User: The target is an ArsR/SmtB family transcription factor from Nonomuraea.

Target sequence: MPPGTDDCSGSVPGSPLPAQLAIDMARQLRVLADPVRLRLVSILLSRGSAGVYELTDAFDAKEPMISHHLRVLRDAGLVDCERVGVRSSYSVTLAGAQLFPYVTQLFDVP

Starting minibinder: QKPLTPGRERALLTLIGMLDHIGESAAEGVLERPASRAQLEKAARQIQRLINDLEEIEEQTKGDPKVSGLAKKKKEKLEKQLKKVKKKLQ

Folding the sequences together gives this model.
């Protein structure tokens, strides 16, 4: 090992994050770095699916605000929208469902 | 199978890369250094969970050969690493 690469712990594992992976991960993390979007994903995972009006009731919030956050999540590939009858139903995608627990476990959330 | 939207594709490709990196780092941490039995067992459990996640991605994206193929490739790479970790546990 060249000088300056050995730290005092002597146990740092693994290679550093590749640059492109870091960019891509940061993009996804920025989408989830919002209290409304974190709660939306949490609620959708708990319920399986929900419509926009059910979600506005859960937040005591106006529909355009909730719709904006759902669009951001959908554009990022973390939620999906499906028409059920006359209403739209939102649910968490596979990527969202696998990513979200990695985020919440950083804060010891069950 | 329905085609993935660009957003869903990007999210899945990012996730595959993340799972691969976590698994490779866990394997390197116990294969390239002295490791206790407890460290080897922890690494094996972590790598197995990542393999399971990649397998689910592979299965649920069969309609998209790019995403499914990458998930399969990374899963198989981690399976080889898991065998090496388990050999050290013997």

Reply: All structures and outcomes here are computed predictions, untested by experiment.

User: Would I regret ordering the binder with R to K at position 10 and L to I at position 12?

Reply: Probably; predicted binding gets much worse. In the binder's first helix, L12 rests against target A95, which I12 only grazes, and K10 loses R10's faint contacts with target Q28 and D75. Poorer packing may contribute, but neither substitution is tested alone. The starting design remains the template, the best so far.

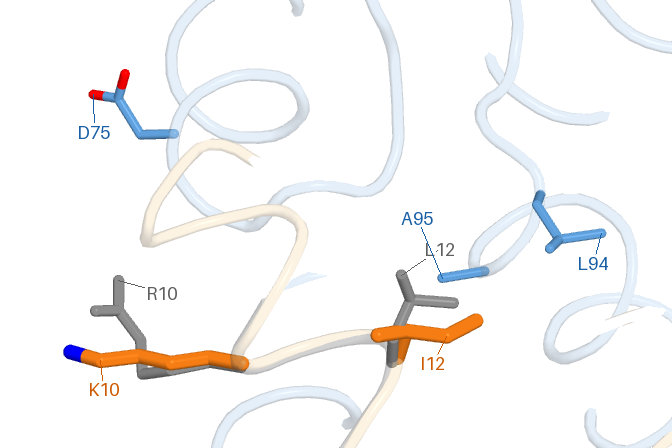
R to K at position 10 and L to I at position 12, with old side chains gray, new ones orange, and target D75, L94 and A95 blue. These views use one predicted model apiece and draw its polar contacts as dashes; the text goes by what most predictions agree on, which may be fewer bonds.

User: Is I to L at position 57 predicted to improve on the template?

Reply: No, it is a step backward. Both side chains reach from the second helix to target L94 and Q98, so the contacts don't explain the loss. I57 stays.

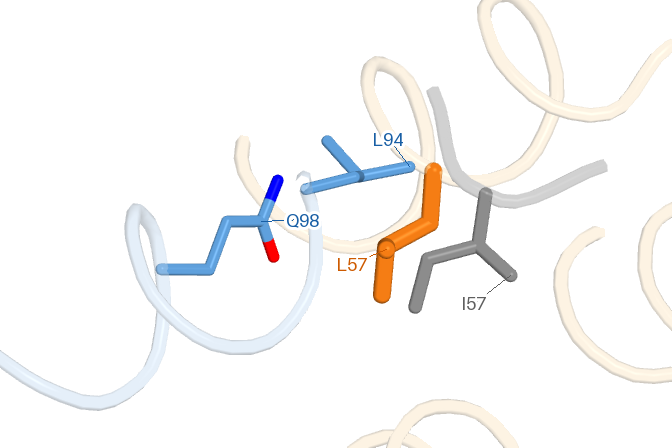
I to L at position 57, beside target L94 and Q98.

User: What happens to affinity with H to Y at position 21?

Reply: Predicted affinity rises. Y21, in the first helix, keeps histidine's hydrogen bond to the target's S15 backbone and its packing with L17 and L21, while adding P16 and P18. The larger ring probably covers this proline-rich loop better. This variant becomes the template.

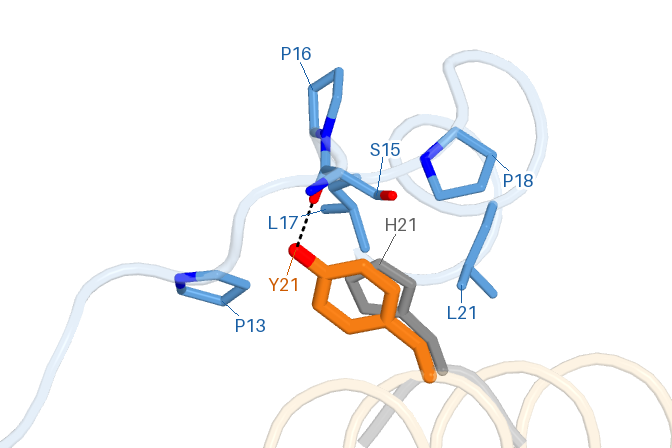
H to Y at position 21, with target S15, P16, L17, P18 and L21.

User: Does A to I at position 11, with Q to M at position 60, make a tighter or looser binder than the template?

Reply: Much looser, as modelled, so both are dropped. In the first helix, I11 extends alanine's contact with target G77 to L78, A95 and L99, while position 60 in the second stays against target L94. However, binder L12, L15 and M18 lose contact with target L94, A95 and L99, respectively. The added bulk may displace its neighbors, though M60 could share the blame.

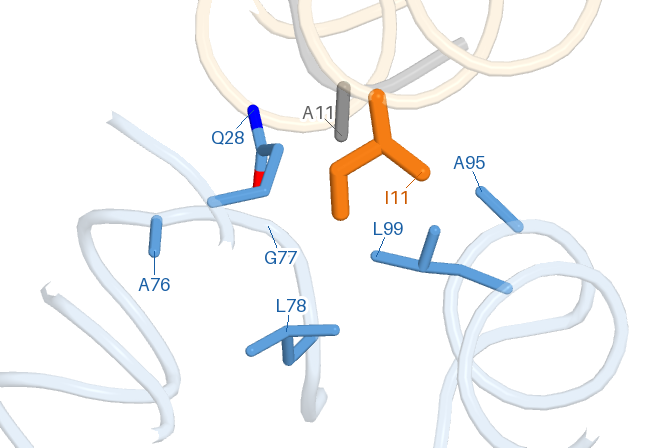
A to I at position 11, among target G77, L78, A95 and L99.

User: Up, down or flat: where does binding go with R to F at position 49 and I to Y at position 57?

Reply: Sharply down in the prediction, so the template stands. Neither residue at 49 engages the target steadily, and Y57 still meets target L94 and Q98. Between them on the second helix, D53 loses its packing and backbone hydrogen bond with target Q98, and binder M18 parts from target Y102. The aromatic rings may shift how the helices sit.

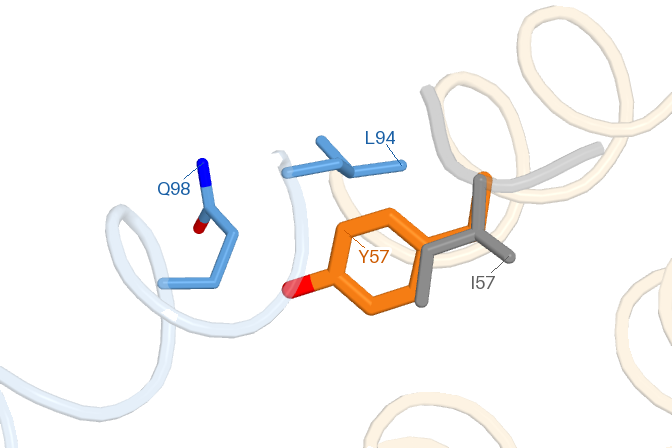
I to Y at position 57, beside target L94 and Q98.

User: Is L to P at position 19, with R to G at position 33, neutral for binding?

Reply: No, it is predicted to be very detrimental, and neither is kept. In the template, L19 lies against target Y102, while the binder's loop residue R33 has no stable partner. The variant cannot be placed reliably, so its contacts are unknown. Proline lacks the backbone hydrogen that helices rely on and plausibly disrupts the first helix.

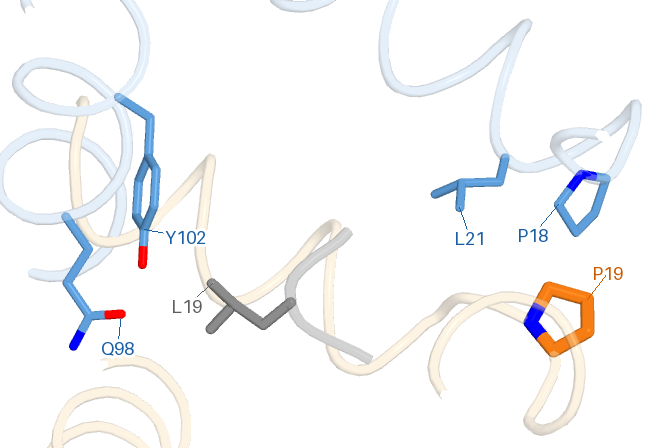
L to P at position 19, laid onto the earlier design's pose near target Q98 and Y102.

User: Would I regret ordering I to M at position 22 with S to D at position 25?

Reply: No, predicted binding improves, making this the template. Both sit in the first helix. M22 reaches target Y102, which I22 does not steadily touch, while D25 trades serine's packing on target P13 for a light brush with G14. Methionine's long, flexible chain may suit the aromatic ring, although this pair doesn't separate the effects.

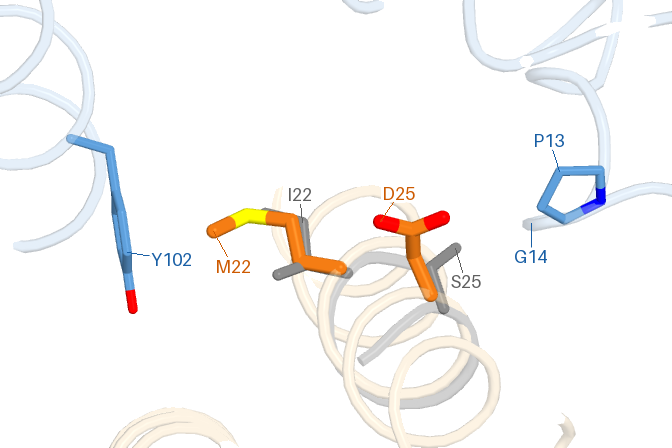
I to M at position 22 and S to D at position 25, with target P13, G14 and Y102.

User: Is R to Q at position 33 expected to improve on the template?

Reply: No, they are roughly equal, and R33 stays. This loop residue only skims target P13, and glutamine makes no lasting contact, so there is probably little to lose.

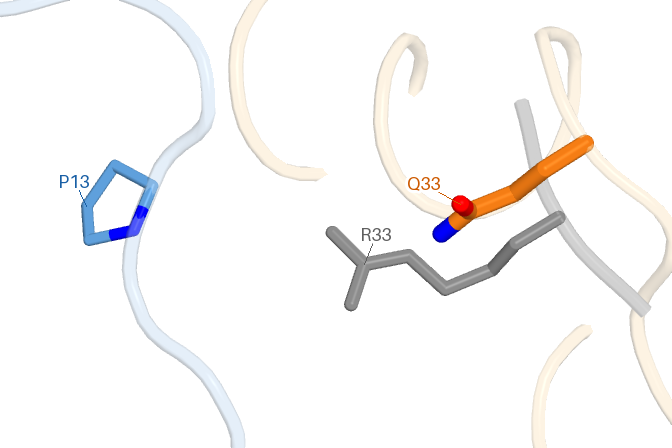
R to Q at position 33, near target P13.

User: What happens to affinity with M to H at position 22?

Reply: Computed affinity falls steeply, so M22 stays. H22 loses the packing against target Y102, while binder Y21 loses target P16 and binder E28 its hydrogen bond to the target's S15 backbone. The polar, less flexible ring seems to fit poorly and to unsettle nearby contacts.

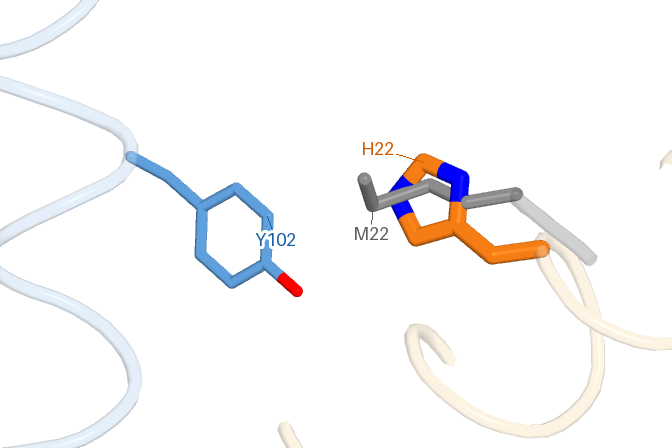
M to H at position 22, near target Y102.

User: With E to R at position 9 and L to H at position 19, is binding tighter or looser than the template's?

Reply: Tighter, by prediction, and both enter the template. Position 9 has no steady target contact either way. H19 preserves leucine's packing on target Y102 and adds hydrogen bonds to target Q98 and Y102. A ring that both packs and bonds is the likelier explanation, though the charge reversal at 9 may contribute.

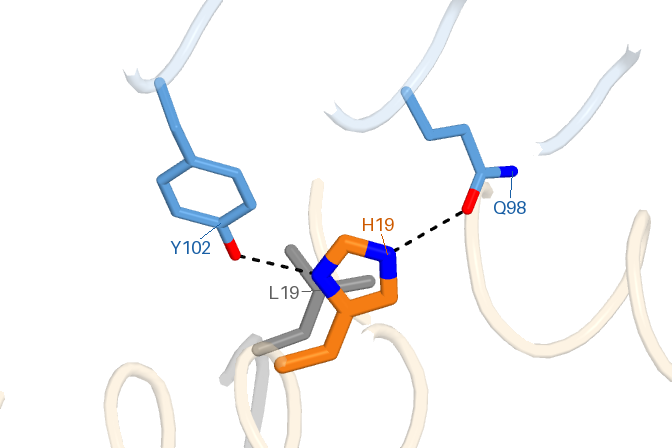
L to H at position 19, with target Q98 and Y102.

User: Up, down or flat: how does Q to R at position 60 affect binding?

Reply: Flat in the prediction, so Q60 stays. Both residues lean on target L94, presumably through the nonpolar stretch their side chains share.

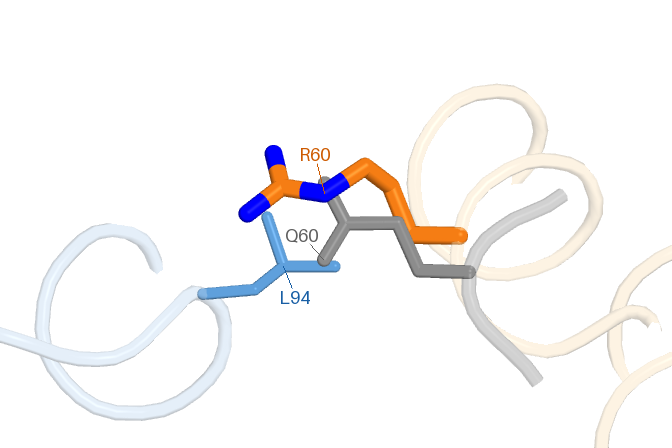
Q to R at position 60, beside target L94.

User: Is G to A at position 29 neutral for binding?

Reply: Yes, it is modelled as neutral. Neither residue at this first-helix position holds a contact with the target, and the template is unchanged.

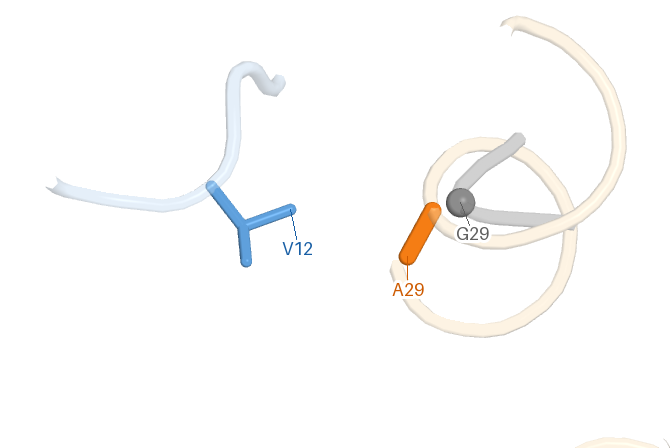
G to A at position 29, with target V12.

User: Is R to Q at position 8 something I'd regret ordering?

Reply: Not really; expected binding is about the same. Early in the first helix, Q8 still touches target G77 but gives up arginine's packing on T93 and salt bridge to D80. Those contacts apparently add little, though the template keeps R8.

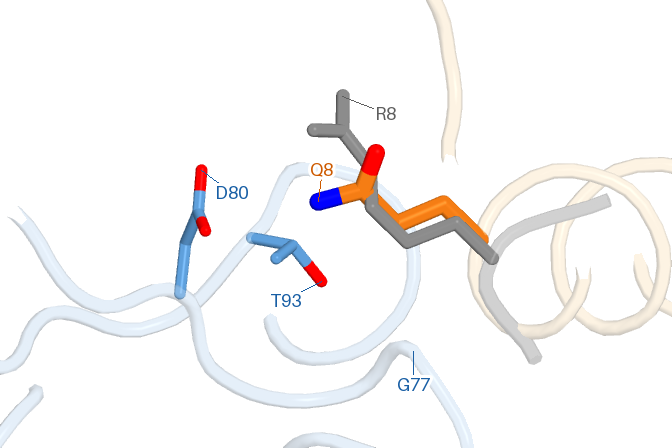
R to Q at position 8, with target G77, D80 and T93.

User: Is G to A at position 7, with L to A at position 15, a predicted improvement?

Reply: No, it is roughly equal, and neither is adopted. L15 touches target A95, Q98, L99 and Y102, whereas A15 retains only L99. Meanwhile A7 settles against target D75, which glycine hardly reaches, and binder A11 and T14 gain target G77 and L99, respectively. These gains along the first helix may offset the loss.

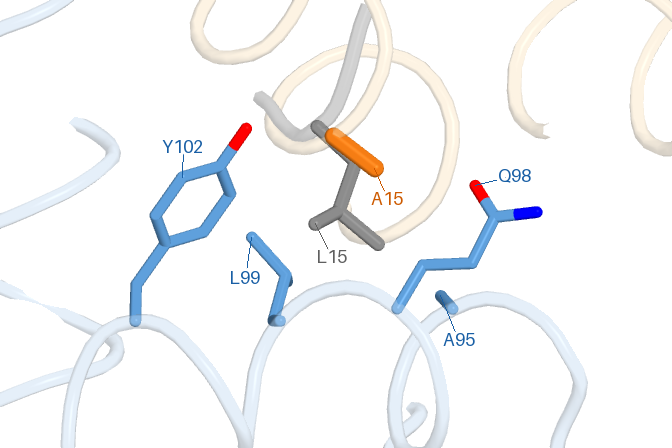
L to A at position 15, among target A95, Q98, L99 and Y102.

User: What happens to affinity with G to S at position 7 and L to F at position 15?

Reply: Predicted affinity falls sharply, so the template stands. S7 replaces glycine's faint contacts with a hydrogen bond to the target's R74 backbone. F15 keeps target Q98, L99 and Y102 but loses A95, and binder T14 and M18 lose target Q28 and L99. The ring may be too bulky, but those losses also occur with A15, and serine could be responsible.

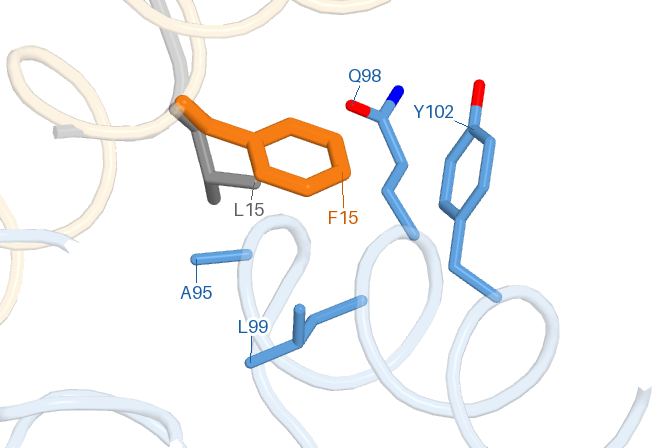
L to F at position 15, among target A95, Q98, L99 and Y102.

User: Is the variant with T to V at position 14 and Q to E at position 60 tighter or looser?

Reply: Neither; modelled affinity about matches the template, which stays. V14 meets target D24, M25 and Q28 just as the similarly shaped threonine does, and E60 remains against target L94. Shape may matter more than the hydroxyl at 14.

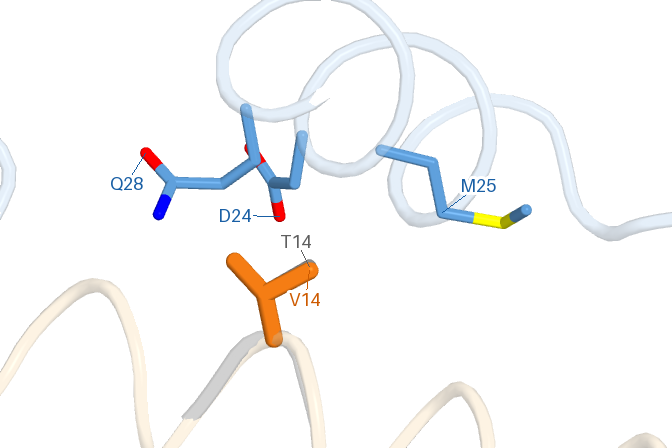
T to V at position 14, with target D24, M25 and Q28.

User: Which design is best overall?

Reply: It carries E to R at position 9, L to H at position 19, H to Y at position 21, I to M at position 22 and S to D at position 25. Its predicted binding is far better than the starting design's, with a confidently modelled interface.

Final sequence: QKPLTPGRRRALLTLIGMHDYMGEDAAEGVLERPASRAQLEKAARQIQRLINDLEEIEEQTKGDPKVSGLAKKKKEKLEKQLKKVKKKLQ

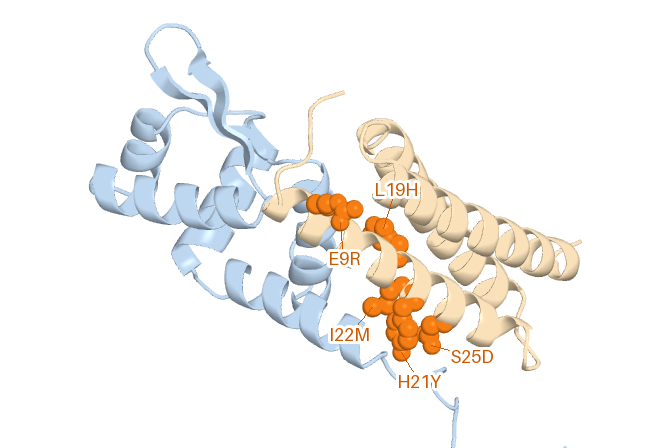
The final complex, with the target pale blue, the binder pale orange and side chains that differ from the start as orange spheres.

User: What does this target want from a binder?

Reply: The predictions favor an interface carried mainly by the first helix: tyrosine at 21 against the target's S15 to P18 loop, flexible, nonpolar methionine at 22 against target Y102, and probably a hydrogen-bonding ring at 19 for target Q98 and Y102. Binder L12, L15 and M18 supply nonpolar packing, while D53 and I57 on the second helix meet target Q98, with isoleucine preferred to leucine at 57.

Binder positions 8, 14, 29 and 33 tolerate modest substitutions, and 60 accepts either charge. The predictions argue against histidine at 22 and, less certainly because these come in pairs, against proline at 19, isoleucine at 12 and extra bulk at 11, 15 or 57.